Q: The target is an acyl carrier protein from Paenibacillus: MDQHAMRLKILSNLQEILEISDDIMPDENLEAIGLNSLKSIILIVKLEEGFEVTFNDEELLFENFSTINRIIQSLQSTSI

The starting binder is a nanobody: EVQLVESGGGLVQAGGSLRLSCVASGIISSDQAIAWYRQPPGNERDWVATIYRGVTTYADSVKGRFTVSRDNAKNTLYLQMNSLEPEDTATYYCWDIKNDIWGQGTLVTVSS

Here is the predicted structure of the unmutated complex.
Amino acid sequence: MDQHAMRLKILSNLQEILEISDDIMPDENLEAIGLNSLKSIILIVKLEEGFEVTFNDEELLFENFSTINRIIQSLQSTSI
Amino acid sequence: EVQLVESGGGLVQAGGSLRLSCVASGIISSDQAIAWYRQPPGNERDWVATIYRGVTTYADSVKGRFTVSRDNAKNTLYLQMNSLEPEDTATYYCWDIKNDIWGQGTLVTVSS
């Protein structure tokens, strides 16, 4: 899956969880727009299901999910 | 299908401790994401804590007083509640995030 397709899928998950319809810039701080620790866990669960991956425990640092770009990095790292 | 059953609620004096249990009736993987919520009388449900694998997170109001743990051998999640305050009085629920399944709740009453 290319990065554009990954970004769109991540964006869709974020919009659902945060209950917004706005676009999110790839470097935008997700905590600042409402991604708290509970919602971060919900996001991780949805990403694992949707991308058919399992993050290892080292990757479950919330800073790794702080922006769309960081989420893409984590997904690409896991899929290798 | 998986069902969740909370237990361990009761009456406790302020400053006391209780341990709640959330037991699954089916097979639970250690990879299940489970949250504890509580509903004070006459109020909405509030998030308390979440556990997913090696990650635990807590609401600010309970941080340092409550601890979530898992006993995979017993298919059981625990909520250890210390330094209880009257404001902690609520029905406590566990929620399986992936399956969207809630337990029936267990009542905790903290007397002053």

How does it sit on the target?

A: Mostly through CDR2. Numbering sequentially along each chain, with no antibody scheme, binder Tyr52 lies against target Ile41, Val45 and Glu48 and hydrogen-bonds to that glutamate. Binder Arg53 forms salt bridges with target Glu48 and Asp57, while binder Thr50, Val55 and Thr57 together cover target Ser37, Ile41, Leu60 and Phe62. The binder's framework Trp47 meets target Leu38, and its CDR3 residues Ile97 and Lys98 meet target Ile42 and Val45. All structures and outcomes here are computed predictions, not laboratory measurements.

Q: Does R53K/V55L favour binding or disfavour it?

A: It is predicted to favour it, and this mutant becomes the running best. Like the arginine, binder Lys53 pairs with target Glu48, hydrogen-bonds to the backbone of target Phe55 and touches target Leu60, but the bridge to target Asp57 is gone. Binder Leu55 keeps target Phe62 and trades Leu60 for Ile41. Leucine's longer reach may suit this hydrophobic patch, though the credit cannot be divided between the replacements.

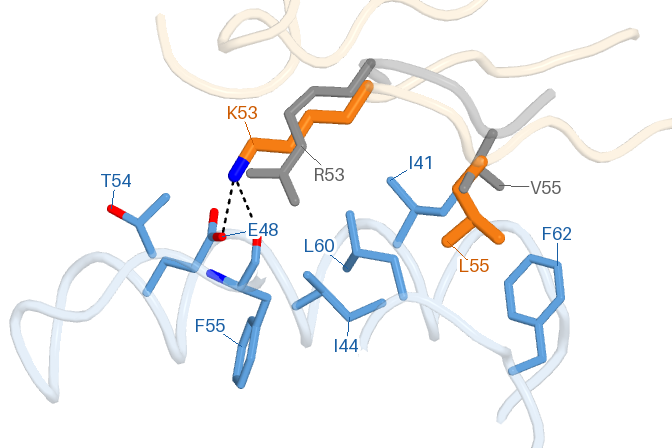
R53K/V55L, with old side chains in gray, new ones in orange and target residues, including Ile41, Glu48 and Phe62, in blue. Throughout, dashed lines are the polar contacts of just the one model drawn; the text counts only contacts that most of the models share.

Q: Does A33L/T50L/T56W impair binding to the target?

A: Yes, predicted binding is impaired, so the running best stands. Binder Leu33 in CDR1 rests on target Val45, which alanine only grazes, and binder Leu50 adds target Leu38 to the Ile41 contact. Binder Trp56 hardly engages, while its neighbour Thr57 shifts from target Phe62 to Ile41. The added bulk may displace CDR2, so extra contacts need not mean a better fit.

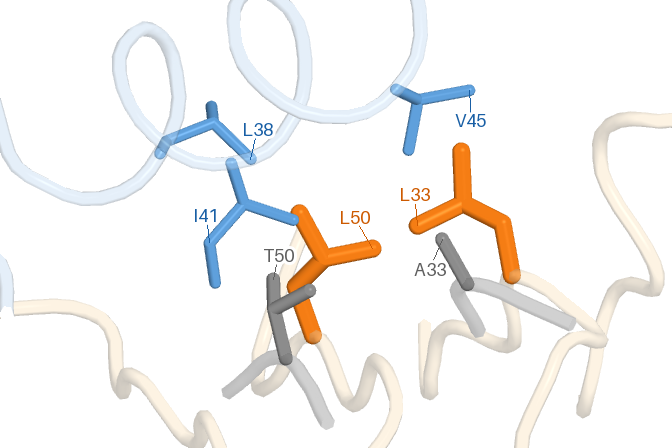
T50L and A33L beside target Leu38, Ile41 and Val45.

Q: Should T50I/L55F be considered a gain-of-binding mutant?

A: No, it loses heavily in predicted binding and is dropped. In the running best, binder Thr50 and Leu55 both touch target Ile41, and Leu55 also meets target Phe62. The mutant cannot be placed reliably. Larger side chains may crowd this shared surface, but either replacement could be responsible.

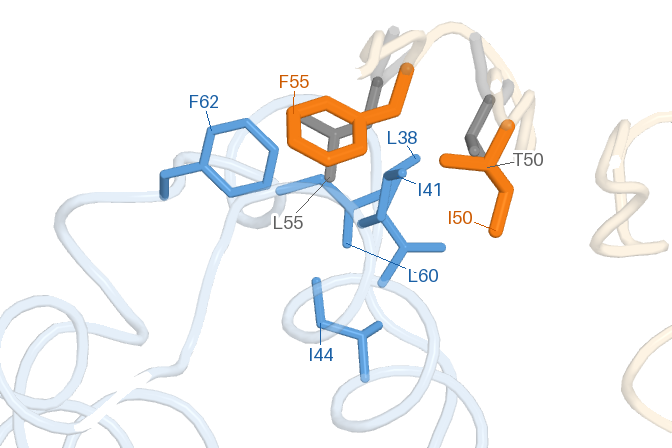
T50I/L55F near target Leu38, Ile41, Leu60 and Phe62.

Q: Does Y52I make this a weaker binder?

A: Yes, a far weaker one in the prediction, and it is not kept. Binder Tyr52 in the running best lies along the target helix at Ile44, Val45 and Glu48, hydrogen-bonding to Glu48. With isoleucine, no dependable complex emerges. It has neither the broad ring nor the hydroxyl, which suggests that hydrophobicity alone is insufficient here.

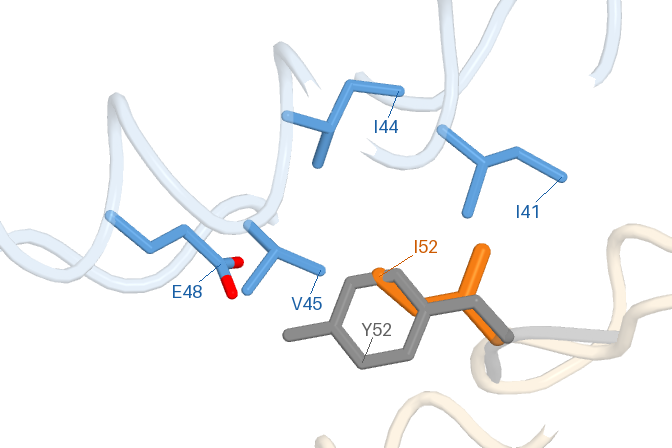
Y52I with target Ile41, Ile44, Val45 and Glu48.

Q: With Y52D/T56Y, is binding tightened or loosened?

A: Greatly loosened, by the look of the prediction, so the running best stays. The binder's position becomes uncertain. Binder Asp52 would remove the ring and bring a negative charge near target Glu48, a plausible source of repulsion. Binder Thr56 only brushes target Phe62, and the effect of tyrosine there cannot be separated out.

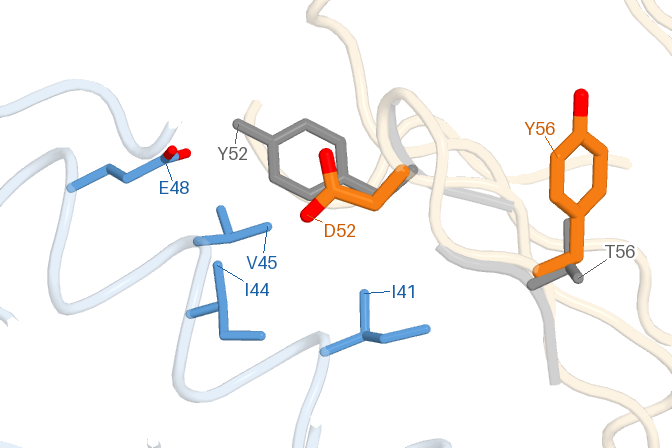
Y52D/T56Y with target Ile41, Ile44, Val45 and Glu48.

Q: Is binding favoured or disfavoured by Y52W/T57S/K98F?

A: Strongly disfavoured, as modelled, with no trustworthy pose, and nothing is carried forward. Tryptophan lacks the hydroxyl that binder Tyr52 offers target Glu48. Binder Thr57 hydrogen-bonds to target Ser37 and leans on target Phe62; serine keeps its hydroxyl but lacks its methyl group. Phenylalanine removes the charge of binder Lys98 beside target Val45. Any of these could contribute.

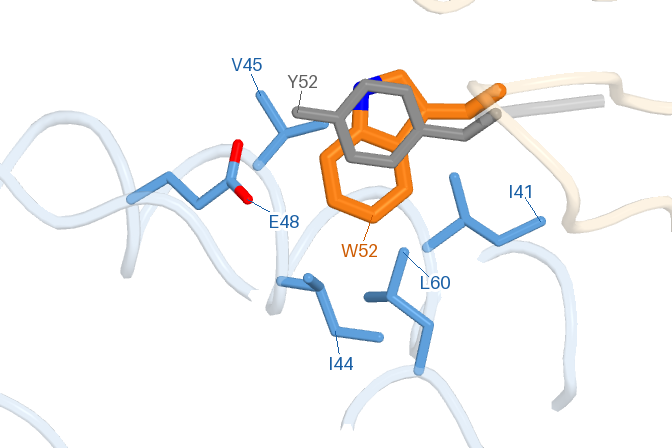
Y52W among target Ile41, Ile44, Val45, Glu48 and Leu60.

Q: Does K53I/T57L impair binding?

A: Yes, computed binding is severely impaired, and the mutant is set aside without a credible docked structure. Isoleucine cannot reproduce the salt bridge from binder Lys53 to target Glu48, and leucine lacks the hydroxyl that binder Thr57 presents to target Ser37. Losing these polar groups around the hydrophobic patch is a reasonable explanation.

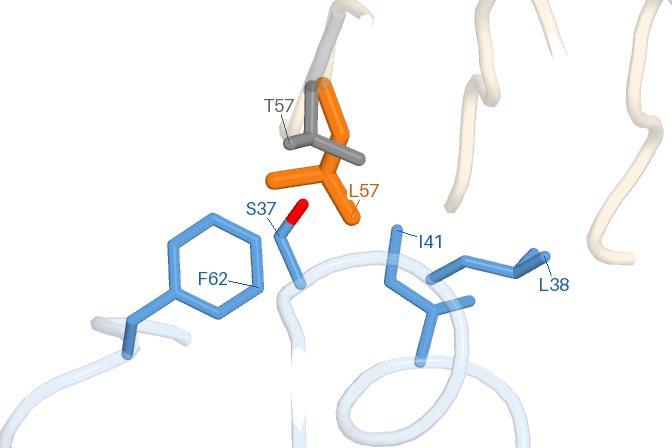
T57L laid onto the earlier design's pose, near target Ser37, Leu38, Ile41 and Phe62.

Q: Does L55G/T56E count as a gain of binding?

A: No, a large loss is predicted, and the running best is unchanged. Glycine removes the side chain with which binder Leu55 covers target Ile41 and Phe62, and it may loosen the loop. Binder Glu56 adds a charge at the edge of that patch. These remain inferences, since the mutant has no well-defined placement.

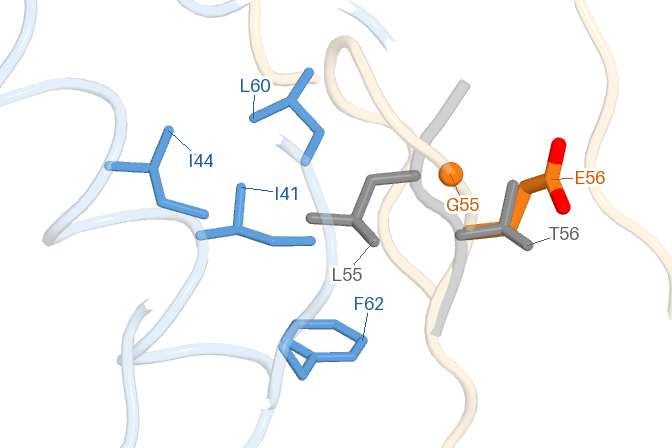
L55G/T56E laid onto the earlier design's pose, with target Ile41, Ile44, Leu60 and Phe62.

Q: Would Y52P leave the nanobody a weaker binder?

A: Yes, it is expected to be much weaker, so tyrosine stays. No convincing complex forms in the prediction. Proline at binder position 52 probably cannot span target Ile44 and Val45, has no group to donate a hydrogen bond to target Glu48, and may also distort the CDR2 backbone.

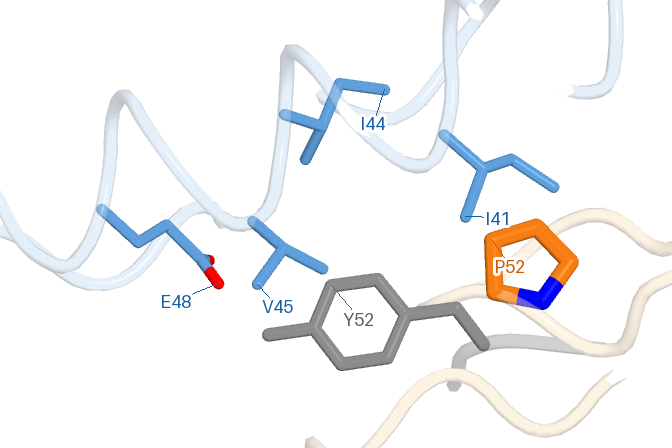
Y52P laid onto the earlier design's pose, beside target Ile44, Val45 and Glu48.

Q: Does A33L/Y52W/K98R tighten binding or loosen it?

A: It loosens it, going by the prediction, and is not adopted. Binder Trp52 keeps the tyrosine's packing and adds target Ile41, but loses the hydrogen bond to target Glu48. Binder Lys53 also loses its bond to the backbone of target Phe55. Binder Arg98 gains a salt bridge with target Glu49, while binder Leu33 remains marginal. The lost hydrogen bonds may outweigh the gains.

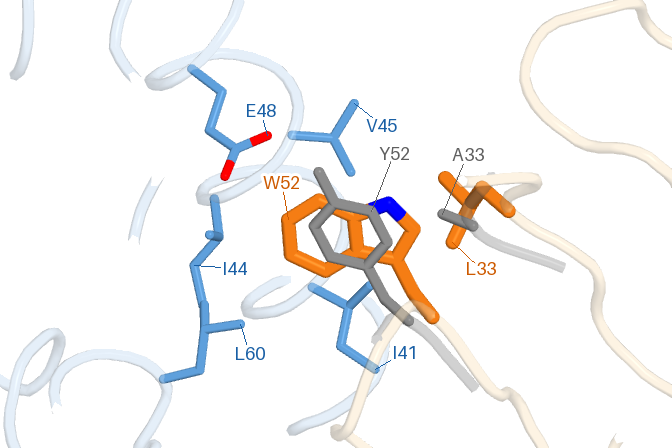
Y52W and A33L near target Ile41, Ile44, Val45 and Glu48.

Q: Does T50F/K53P/T57S work for binding or against it?

A: Heavily against it in the prediction, so the running best holds. The binding geometry is unresolved. Phenylalanine may be too large where binder Thr50 meets target Ile41. Proline removes binder Lys53's charge and could disturb its bond to the backbone of target Phe55, and serine trims binder Thr57 near target Phe62. No single cause can be assigned.

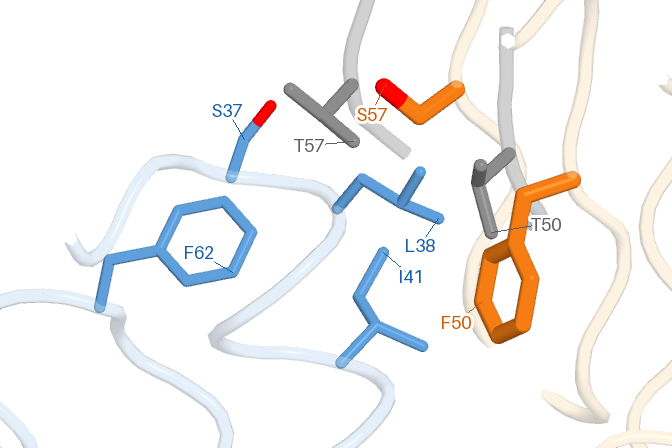
T50F and T57S with target Ser37, Leu38, Ile41 and Phe62.

Q: Is binding impaired by L55I?

A: Yes, modelled binding is impaired, and leucine is retained. Binder Ile55 still touches target Phe62 but exchanges Ile41 for Leu60, the same pattern as the starting valine. Binder Tyr52 also loses its packing against target Val45 and Glu48. Isoleucine and valine both branch close to the backbone, so leucine's shape seems better suited to reaching target Ile41.

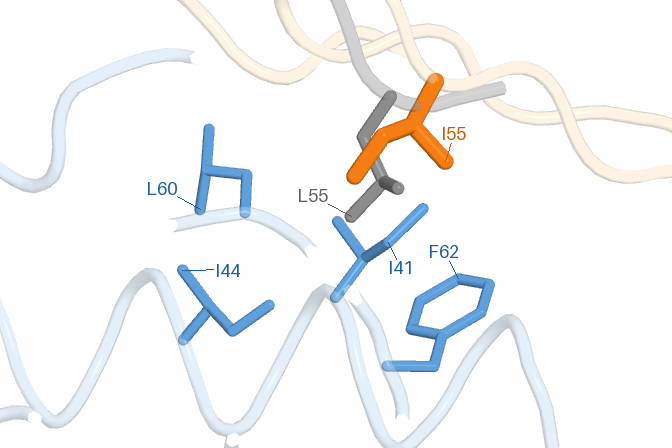
L55I beside target Ile41, Ile44, Leu60 and Phe62.

Q: Should K98R be considered a gain-of-binding mutant?

A: Yes, it gains predicted binding and joins R53K/V55L in the running best. Binder Arg98 keeps the lysine's contact with target Val45 and adds salt bridges to target Glu48 and Glu49. Binder Trp95 now meets target Ile42, although binder Tyr52 leaves target Val45. Arginine's broad charged group probably spans the adjacent glutamates better than lysine can. This suggests that the decline with A33L/Y52W/K98R comes from the accompanying replacements.

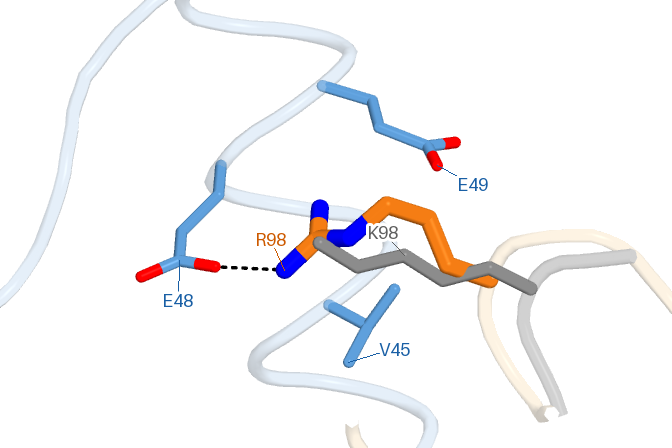
K98R with target Val45, Glu48 and Glu49.

Q: Is the L55G/T56I/R98V mutant a weaker binder?

A: Yes, far weaker as computed, with no reliable arrangement on the target, and it is discarded. Binder Leu55 now covers target Ile41, Leu60 and Phe62, which glycine cannot do, and valine cannot form binder Arg98's salt bridges. Both losses plausibly matter more than the change to binder Thr56, which only skims target Phe62.

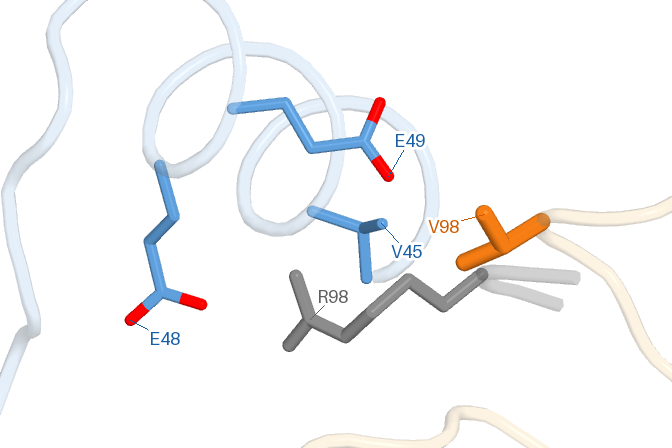
R98V with target Val45, Glu48 and Glu49.

Q: With K53R/T57V, is binding tighter or looser?

A: Looser, according to the prediction, so neither replacement is kept. Binder Lys53 in the running best no longer bridges to target Glu48; arginine pairs with both that residue and target Asp57. Binder Val57 keeps the threonine's packing and adds target Ile41, but loses the hydrogen bond to target Ser37. That bond may be worth more than the added salt bridges, though the two effects are not isolated.

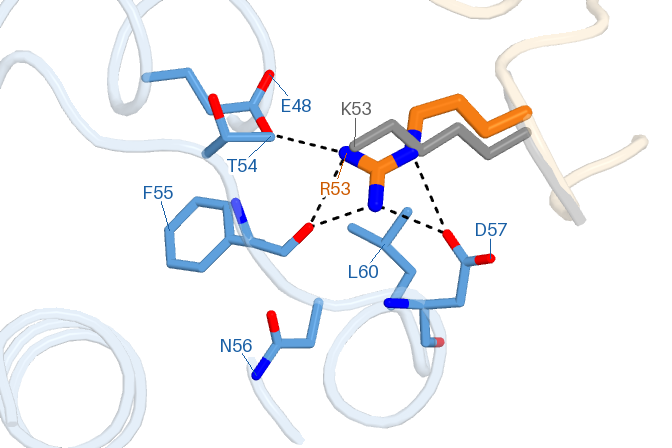
K53R near target Glu48, Phe55, Asp57 and Leu60.

Q: Does I28G/G54K/T56I favour binding or disfavour it?

A: It favours predicted binding and becomes the running best. Binder position 28 in CDR1 has no lasting target contact before or after. Binder Lys54, like the glycine, only grazes target Asp57, and binder Ile56 gives up a faint contact with target Phe62. The contacts do not explain this result, although a positive charge near target Asp57 might help.

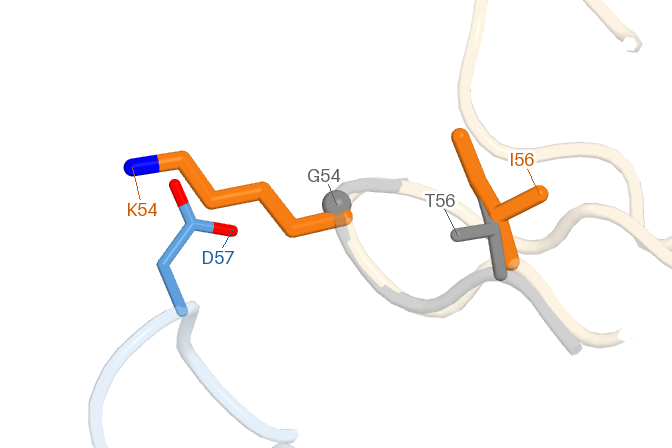
G54K and T56I with target Asp57.

Q: Which design is best overall?

A: The one carrying I28G/R53K/G54K/V55L/T56I/K98R. It is predicted to bind far better than the starting design, and its interface is modelled with confidence. Its sequence is: EVQLVESGGGLVQAGGSLRLSCVASGIGSSDQAIAWYRQPPGNERDWVATIYKKLITYADSVKGRFTVSRDNAKNTLYLQMNSLEPEDTATYYCWDIRNDIWGQGTLVTVSS

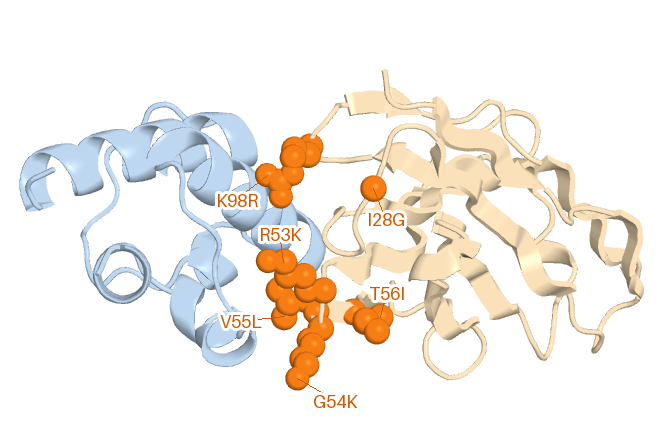
The whole final complex, with the target in pale blue, the binder in pale orange and side chains that differ from the start as orange spheres.

Q: What does this target want from a binder?

A: The predictions favour closely fitted hydrophobic side chains with polar partners around them. On the binder, that means leucine at 55 over target Ile41, Leu60 and Phe62; tyrosine at 52, lying on target Ile44 and hydrogen-bonding to Glu48; and arginine at 98, pairing with target Glu48 and Glu49.

With less direct evidence, they favour a small threonine at binder position 50, lysine at 53 bonding to the backbone of target Phe55, and threonine at 57 bonding to target Ser37. Binder Trp47, Trp95 and Ile97 cover target Leu38, Ile42 and Val45, but no mutant tests them.

The predictions disfavour replacing binder Tyr52 or putting isoleucine at 55. They also go against combinations that enlarge binder position 50, put glycine or phenylalanine at 55, or strip the charge from 53 or 98 or the hydroxyl from 57.